# Side-chain replacements in a minibinder against a Cronobacter DUF4303 protein

The target was a DUF4303 domain-containing protein from Cronobacter, possibly a single domain of it. The site spanned helices, strands and loops, and mixed hydrophobic side chains with polar and acidic ones.

Target sequence: IPPFDFCSFNEKLKDIIKEIFAETIKKHADETINSFVLYTTDEVSFIATAFNTKEHFERLAKNNNEDEFYKYSTANWKYEGTEDKNCNEIFILSEQLEEYSALLLTDASLRTFRNKLIDNCALVLEELKQENFFKDHCKNTVTLMVNLAQDDLPTAKYKKLIQQLN

Starting 76-residue minibinder: FNIYKLKNFVINILYNKVRYMLRRYGTEEDRERFQEEMDRIEELIEDGSFTEEDLEELEAFLRELLAELQAKAEGR

In silico complex, binder last:
């Protein structure tokens, strides 16, 4: 099968992230959004976003006394950023991932594609950071992350990506 | 059974969040309840009888279960 066109995918993803992030910051200006993640699934069936706020993190950490866990446990985060119907573009982009991953017949080929997607998501976030996109749209520092929906990234990879992006 | 084949972005997000929260905060009863609903949906799809109403009921189920699990995470 032909290789997946990450160059085209990354360009579209970058534009989509800009729209989602800017709208989410504006919509929740009364809160302190301090965390942003791109995530996919083990099956590479979609790509999605999530956001956390300082206020939500502090409430969860206080109630459970596990600061580091809630800082990086993206399933507990406050907003997805795709709640509005104008986010159809991320659904269309996700269909491209699902269609390609459905052609991958071995666990090894799926794992290779998933790893490449994770690395390309990190590249997109690095490019946006180098362009000062996050700084221009958010006065406070935003922790950037890439993850799998079930927290299934190996711990070493997960920590490396956090260190790379932040 | 692959629920992502329903091609419903909201269901995909809710399903993944519920699976994560069940692993972290769910009781055995919560997991059984979730599995029973997944089995019910699978049967409807295999029978060719899955409807838009079933999709709406699935979304409501996932939202309700997610809210219960989130309350456990926040109140415990």
């Amino acid at each position: 099968i032909p290789p997946f066109d990450f160059c085209s995918f990354n360009e579209k993803l970058k534009d989509i992230i800009k729209e989602i992030f800017a709208e989410t910051i504006k919509k929740h200006a009364d809160e302190t959004i301090n965390s942003f993640v791109l995530y996919t699934t083990d099956e590479v069936s979609f790509i999605a976003t999530a956001f956390n706020t300082k206020e939500h993190f502090e409430r969860l950490a206080k109630n459970n006394n596990e600061d580091e866990f809630y800082k990086y446990s993206t399933a507990n985060w406050k907003y997805e950023g795709t709640e509005d119907k104008n986010c159809n573009e991320i659904f269309i982009l996700s269909e491209q991932l699902e269609e390609y991953s459905a052609l991958l017949l071995t666990d090894a080929s799926l794992r290779t594609f998933r790893n490449k997607l994770i690395d390309n998501c990190a590249l997109v976030l690095e490019e946006l950071k180098q362009e000062n996109f996050f700084k221009d749209h958010c006065k406070n520092t935003v922790t950037l992350m890439v993850n799998l929906a079930q927290d299934d990234l190996p711990t070493a990879k997960y920590k490396k990506l956090i260190q790379q992006l932040n | 059974f692959n629920i992502y084949k329903l091609k419903n972005f909201v269901i995909n997000i809710l399903y993944n969040k519920v699976r994560y929260m069940l692993r972290r905060y769910g009781t055995e009863e919560d997991r059984e309840r979730f599995q029973e609903e997944m089995d019910r949906i699978e049967e409807l799809i295999e029978d060719g009888s899955f409807t838009e109403e079933d999709l709406e009921e699935l979304e409501a189920f996932l939202r309700e279960l997610l809210a219960e699990l989130q309350a456990k995470a926040e109140g415990r």

All structures and outcomes were computed, and none was tested by experiment. A script made each variant from the running best, initially the starting design. Target residues are labelled as such; all others are the binder's.

## 1. Asn16Leu and Tyr20Lys

In helix 1, Asn16 touched target Phe46 and Gln150, while Tyr20 hydrogen-bonded to target Ser73 and Asp151. The pair was predicted to be a setback. No reliable binding pose emerged, so neither replacement could be assessed structurally, although losing the tyrosine's bonds may have contributed.

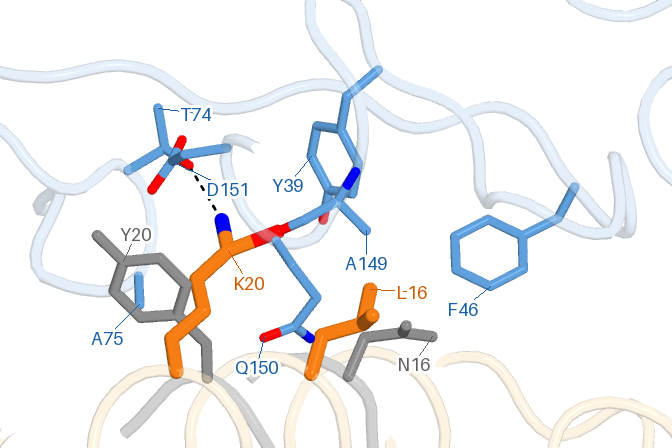
Asn16Leu and Tyr20Lys near target Phe46, Gln150 and Asp151, with old side chains gray, new ones orange and target residues blue. Dashes in these pictures mark polar contacts in a single prediction; the text counts only contacts that most of the models share.

## 2. Tyr25His

Tyr25, in helix 1, hydrogen-bonded to target Tyr70. The predicted binding outlook for histidine was neutral, and the running best stood. His25 kept the bond, suggesting that either polar ring could serve.

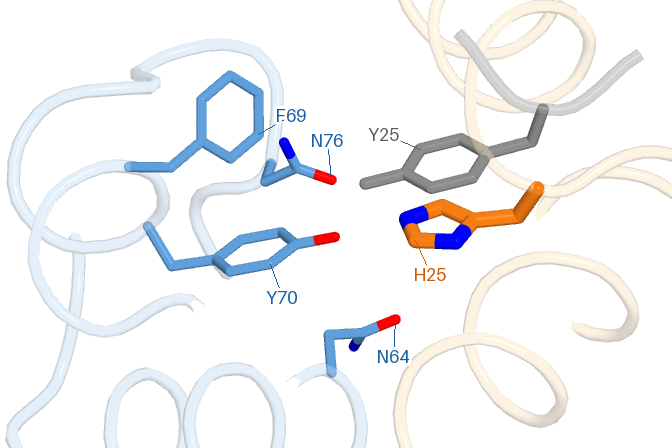
Tyr25His near target Phe69, Tyr70 and Asn76.

## 3. Phe9Asp and Arg23Met

In helix 1, Phe9 lay against target Phe46, Thr82, Ile90 and Phe91, while Arg23 bonded to the backbone of target Gln150 and formed a salt bridge with target Asp152. With both replaced, the complex was expected to form far less readily. The binder could not be placed confidently. Burying a carboxylate and removing a salt bridge were both plausible causes.

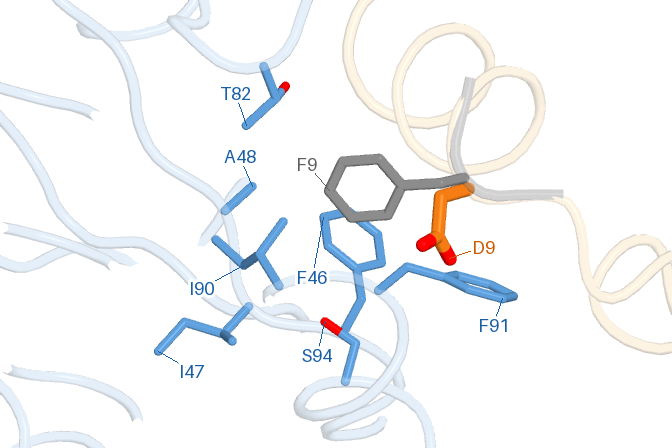
Phe9Asp, laid onto the earlier design's pose, near target Phe46, Ile90 and Phe91.

## 4. Arg24Tyr

Arg24, in helix 1, rested on target Phe69. Tyrosine was a predicted improvement and entered the running best. It kept that contact, probably because an aromatic ring suited the phenylalanine better than a flexible, charged chain. Elsewhere, Lys7 gained a salt bridge to target Glu98, and Asn16 a hydrogen bond to target Gln150.

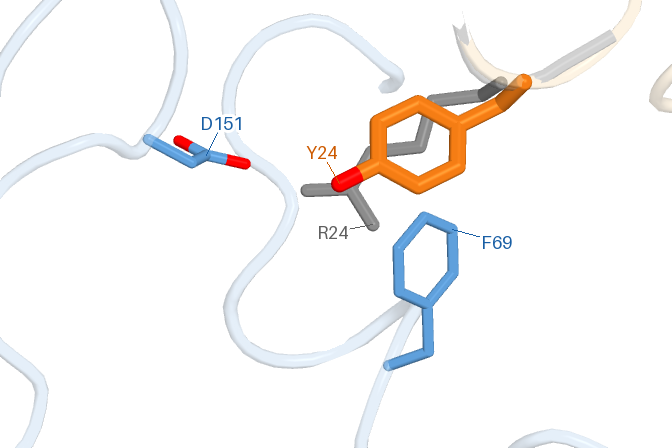
Arg24Tyr near target Phe69 and Asp151.

## 5. Lys72Gln

Lys72, in helix 3, had no persistent contact with the target. The computed outlook was neutral, and the replacement was not kept. Gln72 also found no steady partner, which probably explained the indifference.

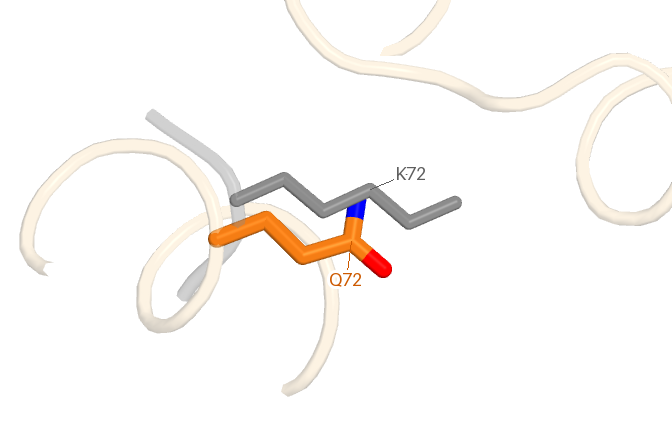
Lys72Gln, with no target residue close enough to draw.

## 6. Ile13Phe

Ile13, in helix 1, sat against target Glu80, a strand residue. With phenylalanine there, the complex was predicted to form far less readily. No dependable pose remained; the larger, rigid ring may not have fitted between helix and strand.

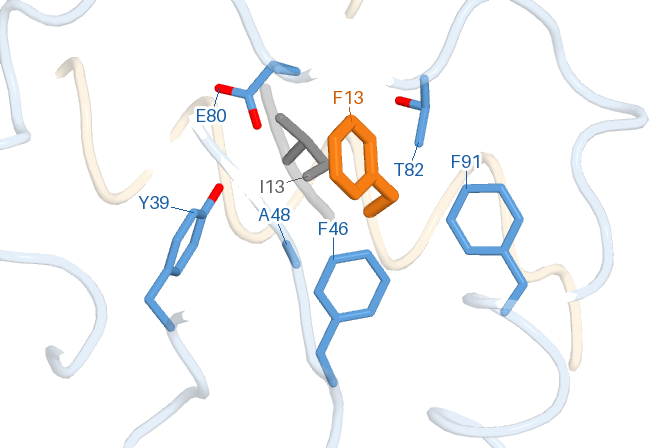
Ile13Phe near target Phe46, Glu80 and Thr82.

## 7. Phe9Trp and Tyr25Leu

Phe9 contacted target Ala48, Thr82, Ile90 and Phe91, and Tyr25 hydrogen-bonded to target Tyr70. The pair was modelled as a setback. Trp9 touched target Phe46, Ala48 and Ile90 but no longer Thr82 or Phe91, while Leu25 made no lasting contact. Either a poorer fit of the bulky indole or the missing hydrogen bond could have been responsible.

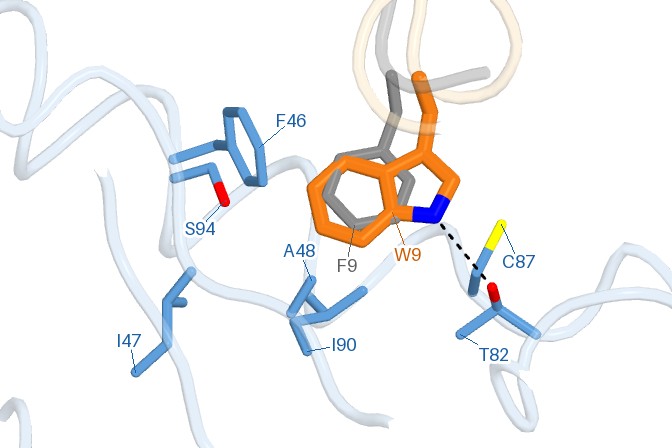
Phe9Trp near target Phe46, Ala48 and Ile90.

## 8. Asn16Tyr and Lys17Tyr

Asn16 touched target Phe46 and Ala149 and hydrogen-bonded to target Gln150; neighbouring Lys17 formed a salt bridge with target Glu80. The predicted outlook was strongly negative. The modelled placement was unreliable, leaving crowding by the tyrosines and loss of the charge pair as possible reasons.

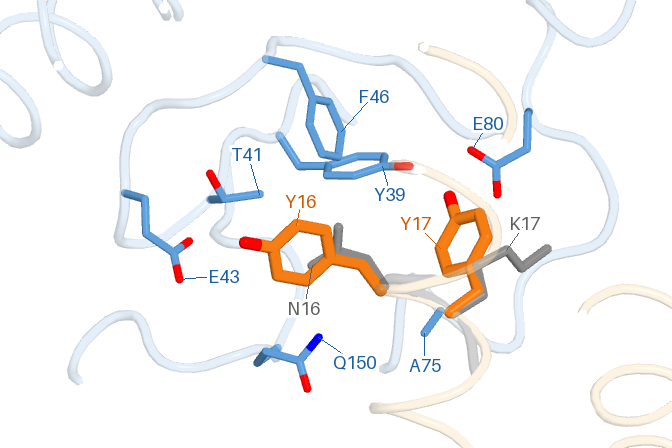
Asn16Tyr and Lys17Tyr, laid onto the earlier design's pose, near target Phe46, Glu80 and Gln150.

## 9. Lys7Asn and Tyr20Gln

Lys7, in a loop, paired with target Glu98, and Tyr20 hydrogen-bonded to target Ser73 and Asp151. The replacements were predicted to be a wash and were not retained. Asn7 bonded to target Glu95, while Gln20 kept the bond to target Asp151 and the packing against target Ala75 and Gln150. These polar contacts may have roughly matched the old ones.

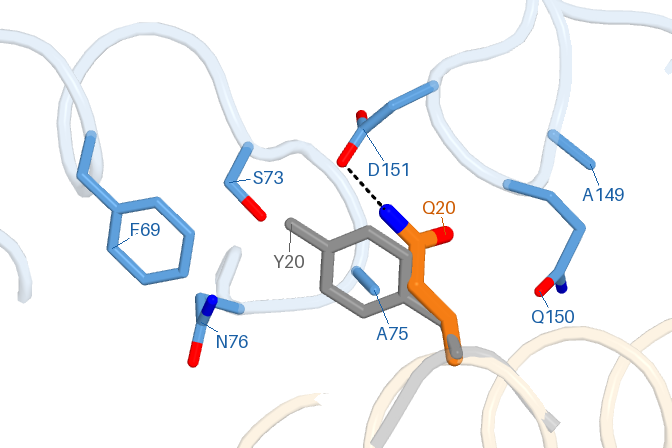
Tyr20Gln near target Ala75, Gln150 and Asp151.

## 10. Asn12Val, Ile13Trp and Tyr20Leu

Along helix 1, Asn12 touched target Phe46, Ile13 touched target Glu80, and Tyr20 bonded to target Ser73 and Asp151. After these replacements, the complex was expected to form far less readily. No trustworthy pose was found. Excess bulk at position 13 would agree with variant 6, although the other changes could also have contributed.

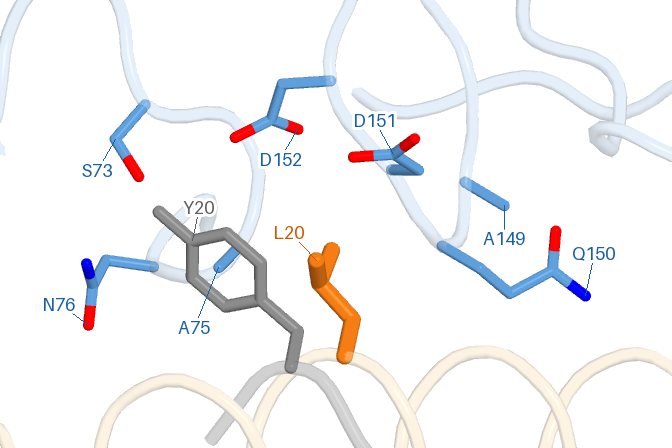
Tyr20Leu near target Ser73, Ala75 and Asp151.

## 11. Asn16His

Asn16 lay against target Phe46 and Ala149 and hydrogen-bonded to target Gln150. Histidine was a computed improvement and was carried forward. His16 preserved those contacts and also reached target Thr41. Its compact polar ring apparently added packing without sacrificing hydrogen bonding.

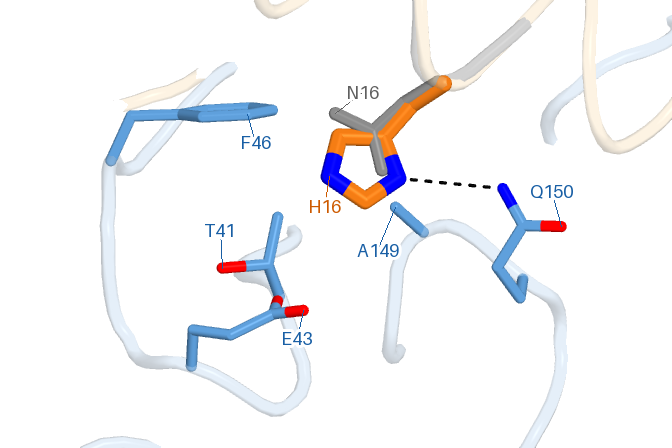
Asn16His near target Thr41, Phe46 and Gln150.

## 12. Phe9Met, Asn12Gln and Tyr20Asn

Phe9 occupied the patch around target Ile90, Asn12 touched target Phe46, and Tyr20 bonded to target Ser73 while contacting target Ala75, Gln150 and Asp151. The predicted outlook was positive, and all three replacements joined the running best. Met9 packed against target Phe46, Ile90 and Phe91, Gln12 added a hydrogen bond to target Ser45, and Asn20 bonded to target Asp151. New polar bonds alongside retained hydrophobic packing may have helped, but no replacement was isolated.

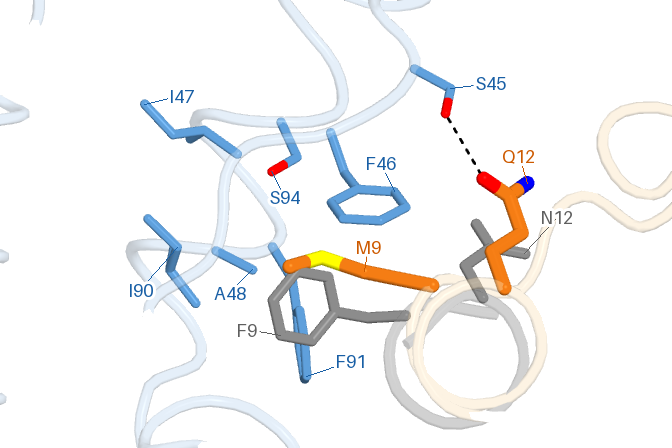
Phe9Met and Asn12Gln near target Ser45, Phe46 and Ile90.

## 13. Asn20Ile

Asn20 touched target Ala75 and Gln150 and hydrogen-bonded to target Asp151. With isoleucine, the complex was predicted to form less readily. Ile20 touched the same residues without the bond, and His16 and Arg23 lost bonds to target Gln150. This acidic target loop probably preferred a hydrogen-bond donor.

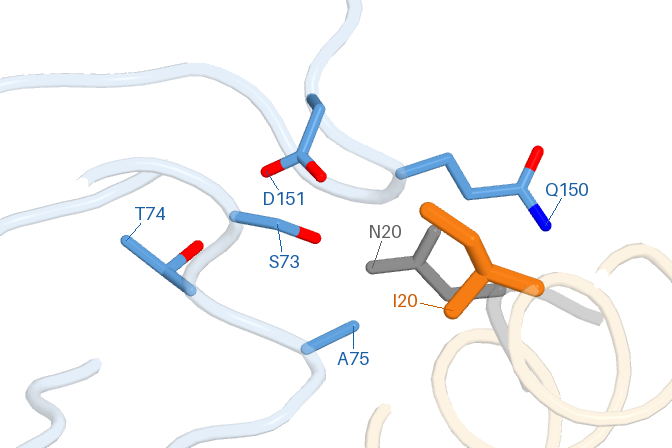
Asn20Ile near target Ala75, Gln150 and Asp151.

## 14. Val10Ile and Asn20His

Val10, in helix 1, only grazed target Glu83 and Phe91, while Asn20 bonded to target Asp151. The pair was a predicted improvement and was kept. The longer Ile10 packed against both neighbours, and His20 retained the bond while extending to target Thr74. Fuller packing at either position could have explained the gain, which came despite Lys17 losing its salt bridge.

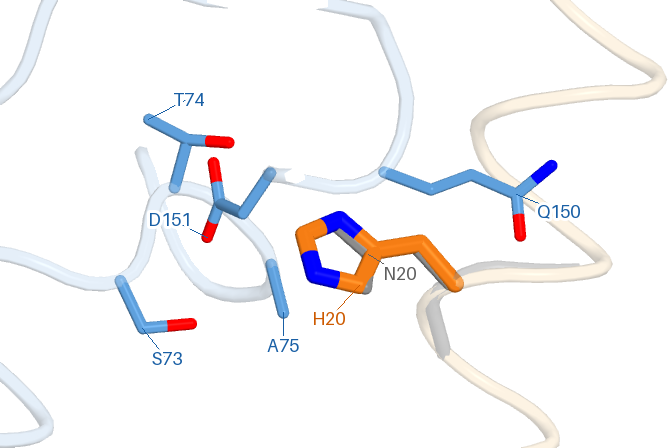
Asn20His near target Thr74, Ala75 and Asp151.

## 15. Lys17Asn

Lys17 now made only marginal contact with target Glu80. The computed outlook for asparagine was strongly negative. Asn17 hydrogen-bonded to target Glu80 and touched target Ala75, so its own contacts did not explain the result. Removing a positive charge may have mattered, as may the accompanying loss of His20's bond to target Asp151.

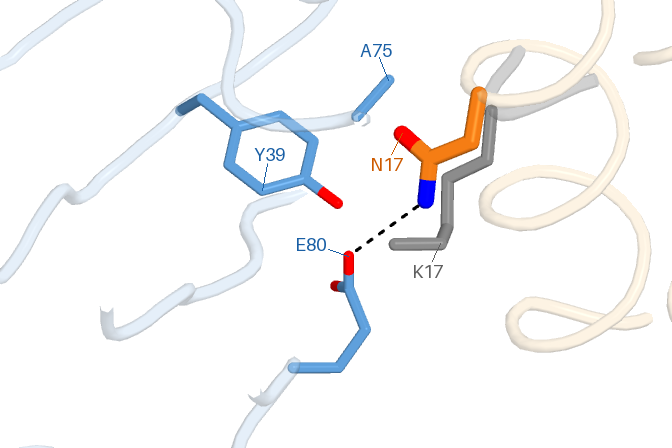
Lys17Asn near target Tyr39, Ala75 and Glu80.

## 16. Lys7Arg, Arg23Val and Glu74Ala

Lys7 paired with target Glu98, Arg23 engaged target Gln150 and Asp152, and Glu74, in helix 3, touched target Leu60. With these replaced, the complex was expected to form far less readily. Arg7 kept its salt bridge and Ala74 made a backbone hydrogen bond to target Lys62, but Val23 had no stable partner. Losing Arg23's polar network was a plausible cause, although it was never tested alone.

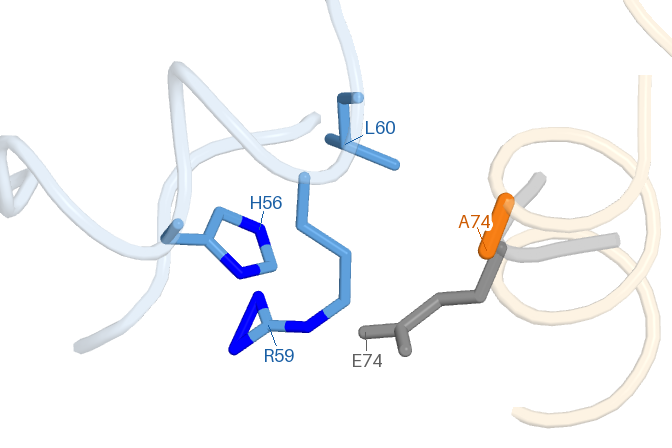
Glu74Ala near target His56, Arg59 and Leu60.

## 17. Lys17Arg, Met21Lys and Tyr24Leu

In helix 1, Lys17 brushed target Glu80, Met21 touched target Ala75, and Tyr24 lay against target Phe69 and Ala75. The combination was predicted to be a setback. Arg17 formed a salt bridge with target Glu80 and bonded to the backbone of target Thr74, and Lys21 bonded to that of target Ala75. Leu24 touched only target Phe69. Reduced packing may have outweighed the added polar bonds.

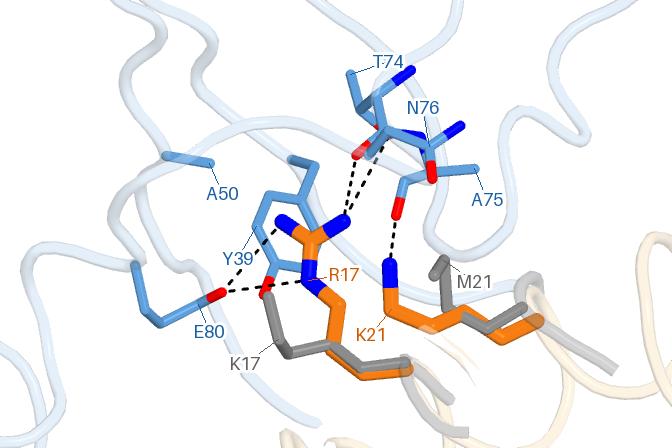
Lys17Arg and Met21Lys near target Thr74, Ala75 and Glu80.

## The final design and the target's preferences

Variant 14 was the overall best, with a confidently modelled interface and far better predicted binding than the start. It carried Phe9Met, Val10Ile, Asn12Gln, Asn16His, Tyr20His and Arg24Tyr.

Final sequence: FNIYKLKNMIIQILYHKVRHMLRYYGTEEDRERFQEEMDRIEELIEDGSFTEEDLEELEAFLRELLAELQAKAEGR

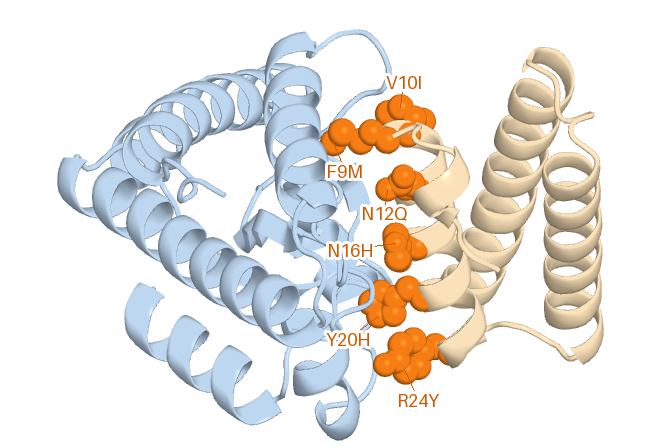
The final complex, with the target pale blue, the binder pale orange and side chains that differ from the start as orange spheres.

Helix 1 carried most of the interface, supported by loop residues Tyr4 and Lys7. Around target Phe46, Ile90 and Phe91, the predictions favored designs with moderately sized hydrophobic residues (Met9, Ile10 and Ile13), with Gln12 bonding to target Ser45 alongside. Along target Ala149 to Asp152, they favored side chains able to hydrogen-bond: histidines at 16 and 20, and the positively charged Arg23. They also favored keeping Lys17 near target Glu80, an aromatic ring at 24 against target Phe69, and a polar ring at 25 beside target Tyr70.

Single replacements argued against a bulky aromatic at 13, asparagine at 17 and a nonpolar side chain at 20. Less certainly, because they appeared only in combinations, the predictions disfavored aspartate or tryptophan at 9, leucine or tyrosine at 16, leucine at 24 or 25, and removal of Arg23.